# Shaping an antibody against a protein adenylyltransferase

The target is a protein adenylyltransferase from Enterobacterales, or possibly one domain of it. The site is a largely helical surface running from D116 to R144, rich in arginine, together with a strand-and-loop segment from V30 to R35.

Target sequence: MKRPILECHKALFGHIYDWAGEYRNHPVVVGDKERPTMEHNEVKKSLKACLRGCTKKELSKINSKAELVHKLTTLHAEIAWIHPFQDGNGRSIRLFLQIVATTMGYEFDMEKLDGDVRNKRAYHYAVRRAIHDSNRNLIALISRAIKEL

The binder is an antibody Fv, and its starting design has no reliably predicted position on the target.

Starting design: VH: QVQLLESGGKLVKPGGSLRLSCAASGFTFSSYDMIWIRQAPGKGLEWISYISSSGSTIIYADSLMGRFTISRDNAKNSLYLQMNSLRTEDTAVYYCARDDDGPGGRRYDEYGYSHWGQGTLVTVSS VL: DIVMTQSPLSLPVTPGEPASISCRSSQSLYEPGIPPFLEWYLQKPGQSPQLLIYLASLRASGVPDRFSGSGSGTDFTLKISRVEAEDAGVYYCMQLYKNPGTFGGGTKVEIK

Modelled complex:
Amino acid sequence: MKRPILECHKALFGHIYDWAGEYRNHPVVVGDKERPTMEHNEVKKSLKACLRGCTKKELSKINSKAELVHKLTTLHAEIAWIHPFQDGNGRSIRLFLQIVATTMGYEFDMEKLDGDVRNKRAYHYAVRRAIHDSNRNLIALISRAIKEL
Amino acid sequence: QVQLLESGGKLVKPGGSLRLSCAASGFTFSSYDMIWIRQAPGKGLEWISYISSSGSTIIYADSLMGRFTISRDNAKNSLYLQMNSLRTEDTAVYYCARDDDGPGGRRYDEYGYSHWGQGTLVTVSS
Amino acid sequence: DIVMTQSPLSLPVTPGEPASISCRSSQSLYEPGIPPFLEWYLQKPGQSPQLLIYLASLRASGVPDRFSGSGSGTDFTLKISRVEAEDAGVYYCMQLYKNPGTFGGGTKVEIK
Repeated sequence: MKRPILECHKALFGHIYDWAGEYRNHPVVVGDKERPTMEHNEVKKSLKACLRGCTKKELSKINSKAELVHKLTTLHAEIAWIHPFQDGNGRSIRLFLQIVATTMGYEFDMEKLDGDVRNKRAYHYAVRRAIHDSNRNLIALISRAIKEL
Repeated sequence: QVQLLESGGKLVKPGGSLRLSCAASGFTFSSYDMIWIRQAPGKGLEWISYISSSGSTIIYADSLMGRFTISRDNAKNSLYLQMNSLRTEDTAVYYCARDDDGPGGRRYDEYGYSHWGQGTLVTVSS
Repeated sequence: DIVMTQSPLSLPVTPGEPASISCRSSQSLYEPGIPPFLEWYLQKPGQSPQLLIYLASLRASGVPDRFSGSGSGTDFTLKISRVEAEDAGVYYCMQLYKNPGTFGGGTKVEIK
């Protein structure tokens, strides 16, 4: 409930990292080109703002698969941009979205996002585009990955 | 700088075995998928094998018919290709390459194989 | 396996003139929501291959603007707007839309 993405990270990494379930408190760069991430001082505030859209009241406004797909897509792109953890961001985001989908009566099949090399490449492309210019690819991928229970 | 260096290519008789190595430096090797690609003398490129960053996913071209095994040792920053039951048609320069799709997820323009070694020659002849 | 067929096999070009290389796949590389995993490589004499184009149309870092890629489905094209002497070599297309990856047979560009 409170801080659900932190709970996901803790559940996934609690036996591996002593910092599991904690926001990073320092700058993190990604990849071999040392790309910057969000300033660490903005992470908590930005994530809190992002997650206001995931309250029980806000989720109850969703009335179709298409609206849920758009919500999940937006959450994925925003949290990926924030990059709240030192490591384990991708798996934490996916687990969180899976929980949201389940709460809404949908199954989210993660194998359709990263179950083979082609799907993994397409998924990484879709997330990167959704951060920077267009969420059309990610909408298509998430739409195919979820179905009503 | 990203560097890949193949080694182990030599002359081997048909039916023999050989292990190729690819030493990686200048990047976090354990975060990247790796590829072997070969080129017979005077011929085109042939994609032959892939291994994911963790080693959990492995793909071979059908032409290998189960004779080759790709592996990696992330502690040693090394990629390997074990080649068994070698045939004359396996004569080629063998390249290792890095899949540019890596960690981070912040840029959509990092795909393809931008980093190749210089290759190591394997000759299969009696 | 997806077969990639290139044409022409050999392409002599006068410096300053345009060049166009075709690559056709034995099955479509199109699926909604999936980007086209189609790449172009140049192998200059005595060198390892270098990436020119990825995702069918995007130039790799450091690749001059004279190179452009286009196409979708089964038909893909690499164009060089004004060929330079340094562009000589063998050009390959490659797909990784379905496993295993496969290269085209190559197109040798020669400068006259």

All structures and binding effects here come from computer prediction, not from laboratory tests. Binder residues carry H: or L: for the heavy or light chain, target residues have no prefix, and numbering is sequential along each chain. Each variant is built on the best design so far, called the working design, and compared with it.

## The light chain and CDR-H2 near V117 and R118

The predicted verdict on L:Y97H is beneficial. With tyrosine at this CDR-L3 position, the complex was too uncertain to read. With histidine, the residue hydrogen bonds to R118, including through the backbone. The smaller ring may fit more easily beside the arginine, and the swap joins the working design.

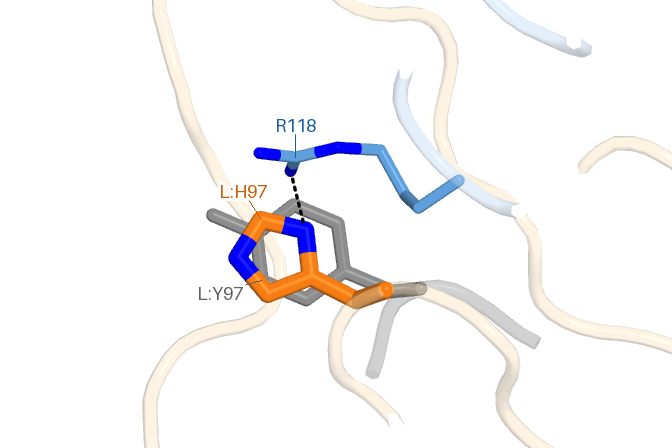
L:Y97H beside R118, with the old side chain in gray, the new one in orange and target residues in blue. Each close-up shows one of several predicted models, with close polar atoms joined by dashes; the text counts only contacts that most of the models share.

It seems from the modelling that H:I59F + L:E31Y binds much less strongly than the working design. H:I59 only grazed V117, while L:E31 formed salt bridges with R118 and R144. The variant has no dependable placement. Losing the acid between those arginines is a plausible cause, though the bulkier phenylalanine could also contribute.

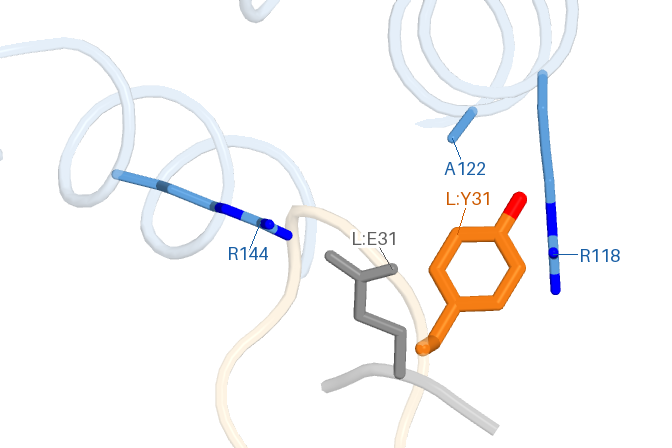
L:E31Y with target residues R118, A122 and R144.

The binder bearing H:Y50R is predicted to fall far short of the working design. The CDR-H2 tyrosine rested against V117, and with arginine the docking becomes uncertain. A flexible, charged side chain is probably a poor substitute for a ring against valine.

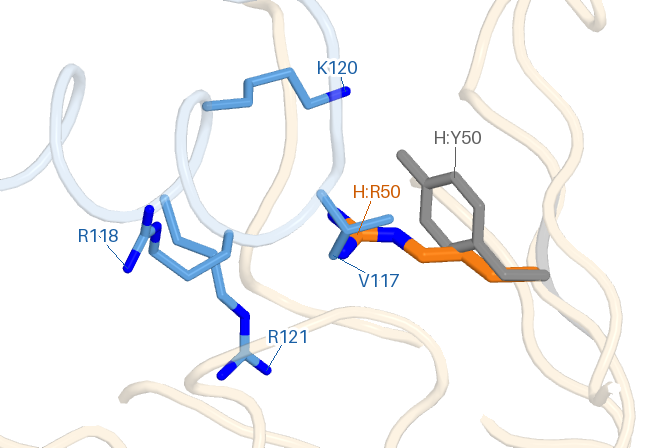
H:Y50R laid onto the earlier design's pose, near V117, K120 and R121.

## CDR-H3 along the helix

H:Y113M, placed in the working design, appears highly unfavorable to computed binding. The tyrosine only brushed R121, yet methionine leaves no trustworthy complex. So faint a contact does not explain the loss; the ring may help support the loop.

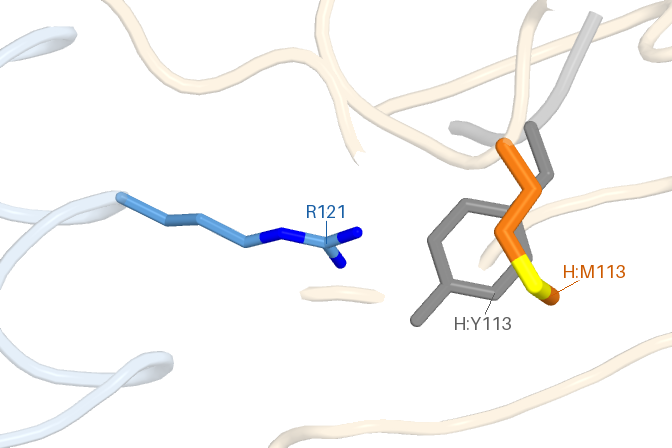
H:Y113M next to R121.

For H:Y108W, the predicted effect is inconsequential. Tryptophan lies against Y125 and R129 just as tyrosine did. Either aromatic side chain seems able to cover this patch, and the tyrosine stays.

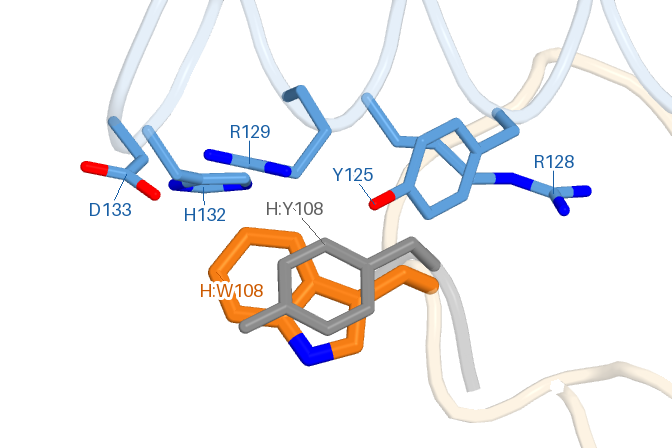
H:Y108W with Y125, R129 and neighboring target residues.

The H:E110M + L:L96V variant is expected to bind far more weakly than the working design. H:E110 had only a glancing contact with R128, and L:L96 nestled against V117 and R121. No clear binding arrangement survives. Removing an acid near arginine could hurt, as could shortening the leucine, and the two effects cannot be separated.

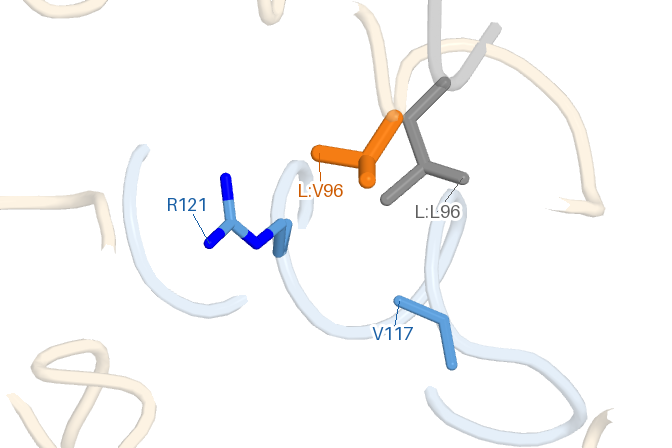
L:L96V beside V117 and R121.

The binder carrying H:D101N underperforms the working design badly in the prediction. The aspartate sat against R121 and H124, hydrogen bonded to H124 and made a salt bridge with R128. With asparagine, the antibody has no settled position. The two side chains are almost the same size, which suggests that the negative charge is what matters.

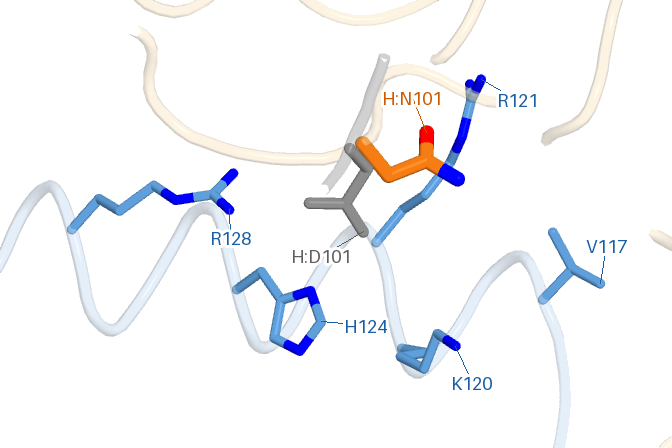
H:D101N laid onto the earlier design's pose, near R121, H124 and R128.

Adding H:R106E + L:L96I seems to make little difference to predicted binding. H:R106 had a backbone hydrogen bond to H132, whereas the glutamate leans on V30, and H:Y108 picks up contact with R35. Isoleucine keeps leucine's contacts with V117 and R121. In this pairing, at least, a same-sized aliphatic residue is tolerated and an extra acid brings no net gain. Neither swap is kept.

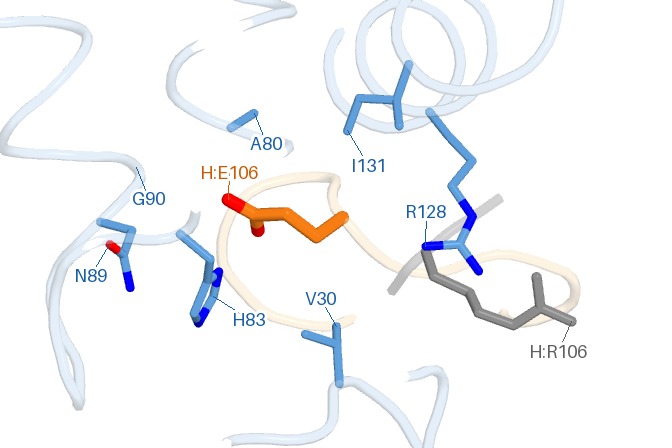
H:R106E, with the old binder laid onto the new pose, near V30, H83 and R128.

## The CDR-H3 tip and the V30–R35 segment

The computed verdict on H:G105N + H:R107P is strongly beneficial. Asparagine retains the glycine's backbone hydrogen bond to R128 and also presses against that residue. H:R107 scarcely reached R128, but proline fits against R128, R129 and H132. Nearby, H:G104 gains a backbone hydrogen bond to R35, and H:D109 a salt bridge with it.

Proline may stiffen the loop while removing a positive charge from a basic neighborhood, and asparagine adds contact surface. Neither swap is tested alone, so the credit belongs to the pair, and both enter the working design.

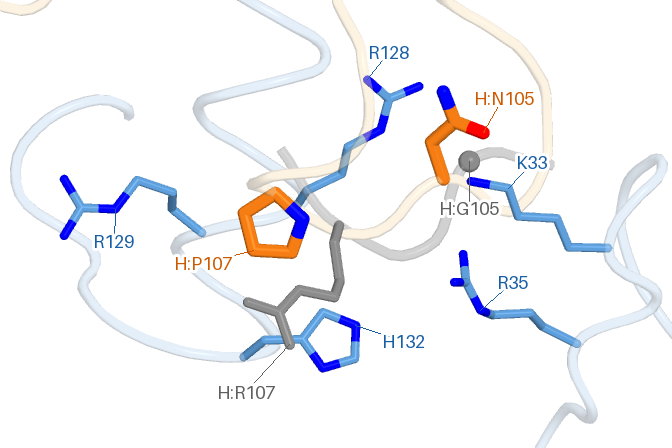
H:R107P and H:G105N with K33, R35, R128, R129 and H132.

Modelled binding of the H:P103F variant looks much weaker than that of the working design. The proline skimmed V30, G31 and D32, and phenylalanine leaves the complex unresolved. The large ring may crowd this segment, or the turn may need proline's constrained backbone.

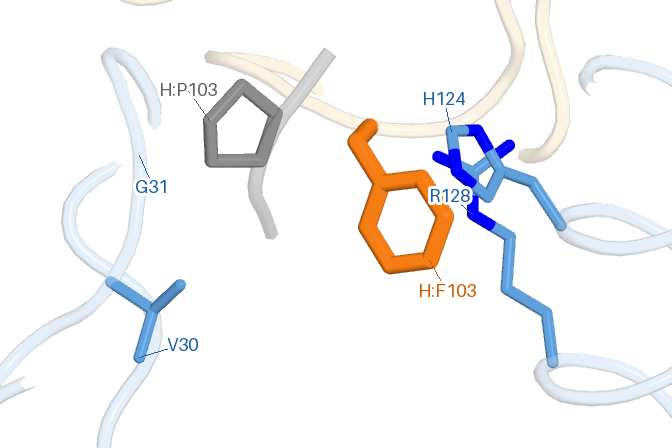
H:P103F laid onto the earlier design's pose, near V30, G31, H124 and R128.

## Around R121, A122 and Y125

The binder with H:G112L + L:L55K is predicted to do far worse than the working design. H:G112 lay at the fringe of R121, and L:L55, in CDR-L2, lightly touched Y125. The variant finds no convincing fit. Leucine may lack room where glycine sat, and lysine brings positive charge toward a basic helix; either could be responsible.

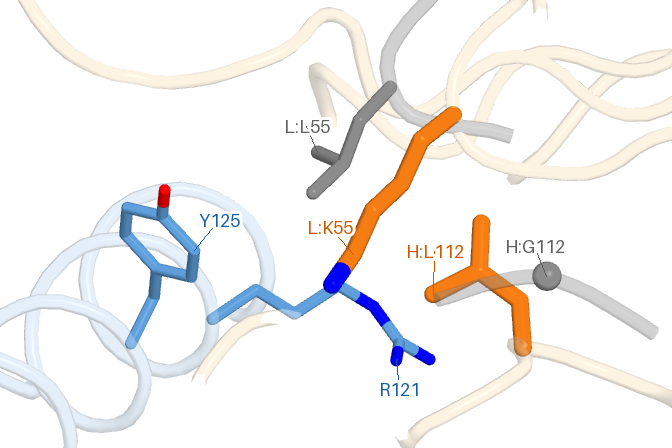
L:L55K and H:G112L with R121 and Y125.

In the working design, L:I34V appears favorable to predicted binding. This CDR-L1 isoleucine contacted R118 and A122, while the shorter valine keeps only A122. Elsewhere, H:Y50 gains a hydrogen bond to K120, H:N105 gains one to K33, and H:P103 settles against G31. Packing is lost between H:D101 and R121, H:R106 and H132, and L:P35 and A122.

Trimming one methyl group may let the antibody reseat itself, trading some packing for hydrogen bonds. The valine is carried forward.

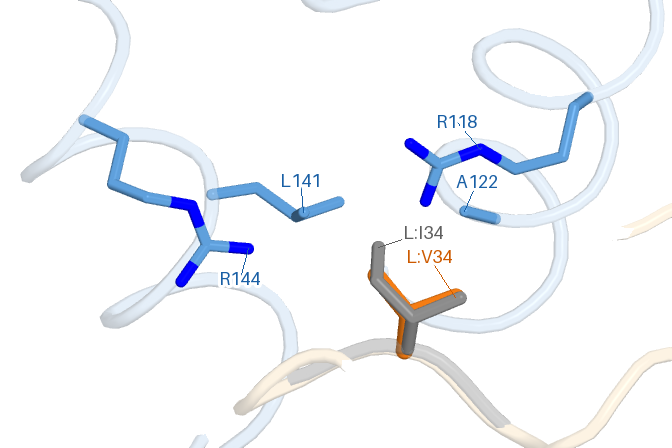
L:I34V with R118, A122, L141 and R144.

## The heavy chain near K120 and H124

The prediction rates H:D101S as strongly detrimental. Aspartate hydrogen bonded to H124, lay against it and formed a salt bridge with R128. Serine touches R121 and has a backbone hydrogen bond to H124, but the salt bridge is gone.

H:T28 also loses its hydrogen bonds to D32, and H:Y50 its bond to K120. A new salt bridge from H:R98 to D32 and a hydrogen bond from H:Y111 to the R121 backbone apparently do not compensate. As with asparagine, the result points to a need for negative charge here.

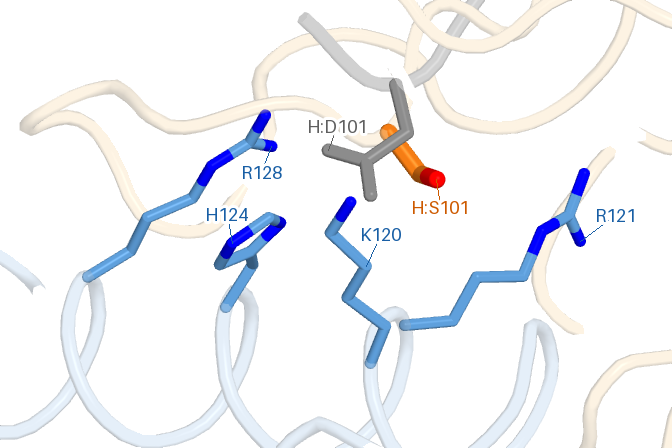
H:D101S with K120, R121, H124 and R128.

H:D33P + H:Y113E seems, by computation, to bind much less strongly than the working design. H:D33, in CDR-H1, formed a salt bridge with K120, and H:Y113 was just within reach of R121. The variant cannot be placed with confidence. Proline cannot make that salt bridge, but the earlier methionine result suggests that losing the tyrosine could be damaging by itself.

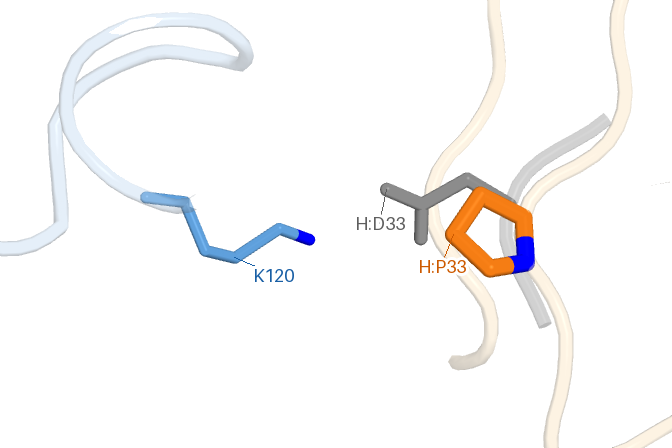
H:D33P laid onto the earlier design's pose, beside K120.

The binder bearing H:Y50D + L:P35L is expected to trail the working design by a wide margin. H:Y50 covered V117 and hydrogen bonded to K120, while L:P35 rested on Y125. The variant's docking is uncertain. Aspartate, like arginine before it, offers no ring for V117, although replacing the proline may also reshape CDR-L1.

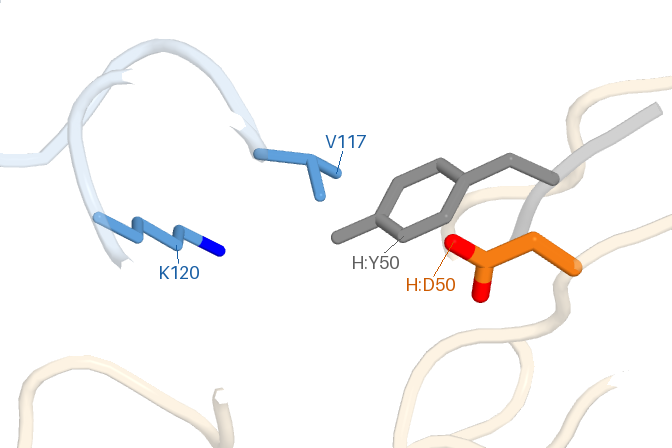
H:Y50D near V117 and K120.

## What this target wants

The best design overall combines L:Y97H, H:G105N, H:R107P and L:I34V. It is predicted to bind far better than the starting design, with a confidently modelled interface.

Final design: VH: QVQLLESGGKLVKPGGSLRLSCAASGFTFSSYDMIWIRQAPGKGLEWISYISSSGSTIIYADSLMGRFTISRDNAKNSLYLQMNSLRTEDTAVYYCARDDDGPGNRPYDEYGYSHWGQGTLVTVSS VL: DIVMTQSPLSLPVTPGEPASISCRSSQSLYEPGVPPFLEWYLQKPGQSPQLLIYLASLRASGVPDRFSGSGSGTDFTLKISRVEAEDAGVYYCMQLHKNPGTFGGGTKVEIK

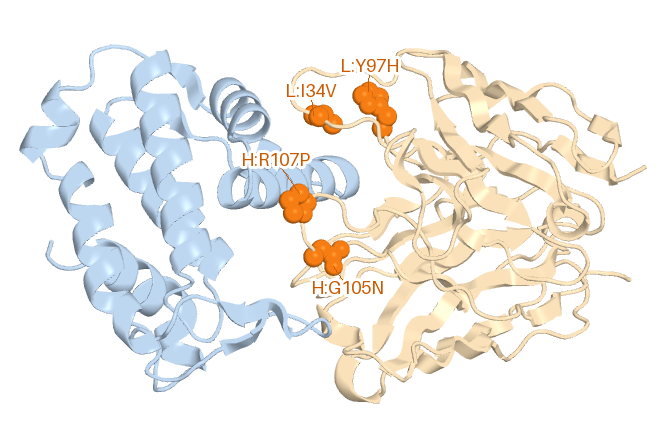
The final complex, with the target in pale blue, the binder in pale orange and side chains that differ from the start as orange spheres.

The predictions favor acids placed directly against the target's basic residues. The clearest case is H:D101, facing R128 and H124, where neither neutral replacement holds up. In the final model, H:D33 also pairs with K120, H:D109 with K33, H:D99 and L:E39 with R121, and L:E31 with R118 and R144, though none of these is tested individually.

Between the charges, the predictions favor close-fitting rings and aliphatic side chains: tyrosine at H:50 and leucine or isoleucine at L:96 against V117, and tyrosine or tryptophan at H:108 against Y125 and R129. Smaller residues do better at two light-chain positions, histidine at L:97 beside R118 and valine at L:34 on A122. At the CDR-H3 tip, the preferred combination is H:N105 with H:P107, set against R128, R129 and H132.

The predictions argue against neutralizing H:D101, putting a charge in place of the H:Y50 ring, or exchanging H:P103 for a bulky aromatic. They also favor leaving H:Y113 alone, since a residue that hardly meets the target can still matter to the modelled complex.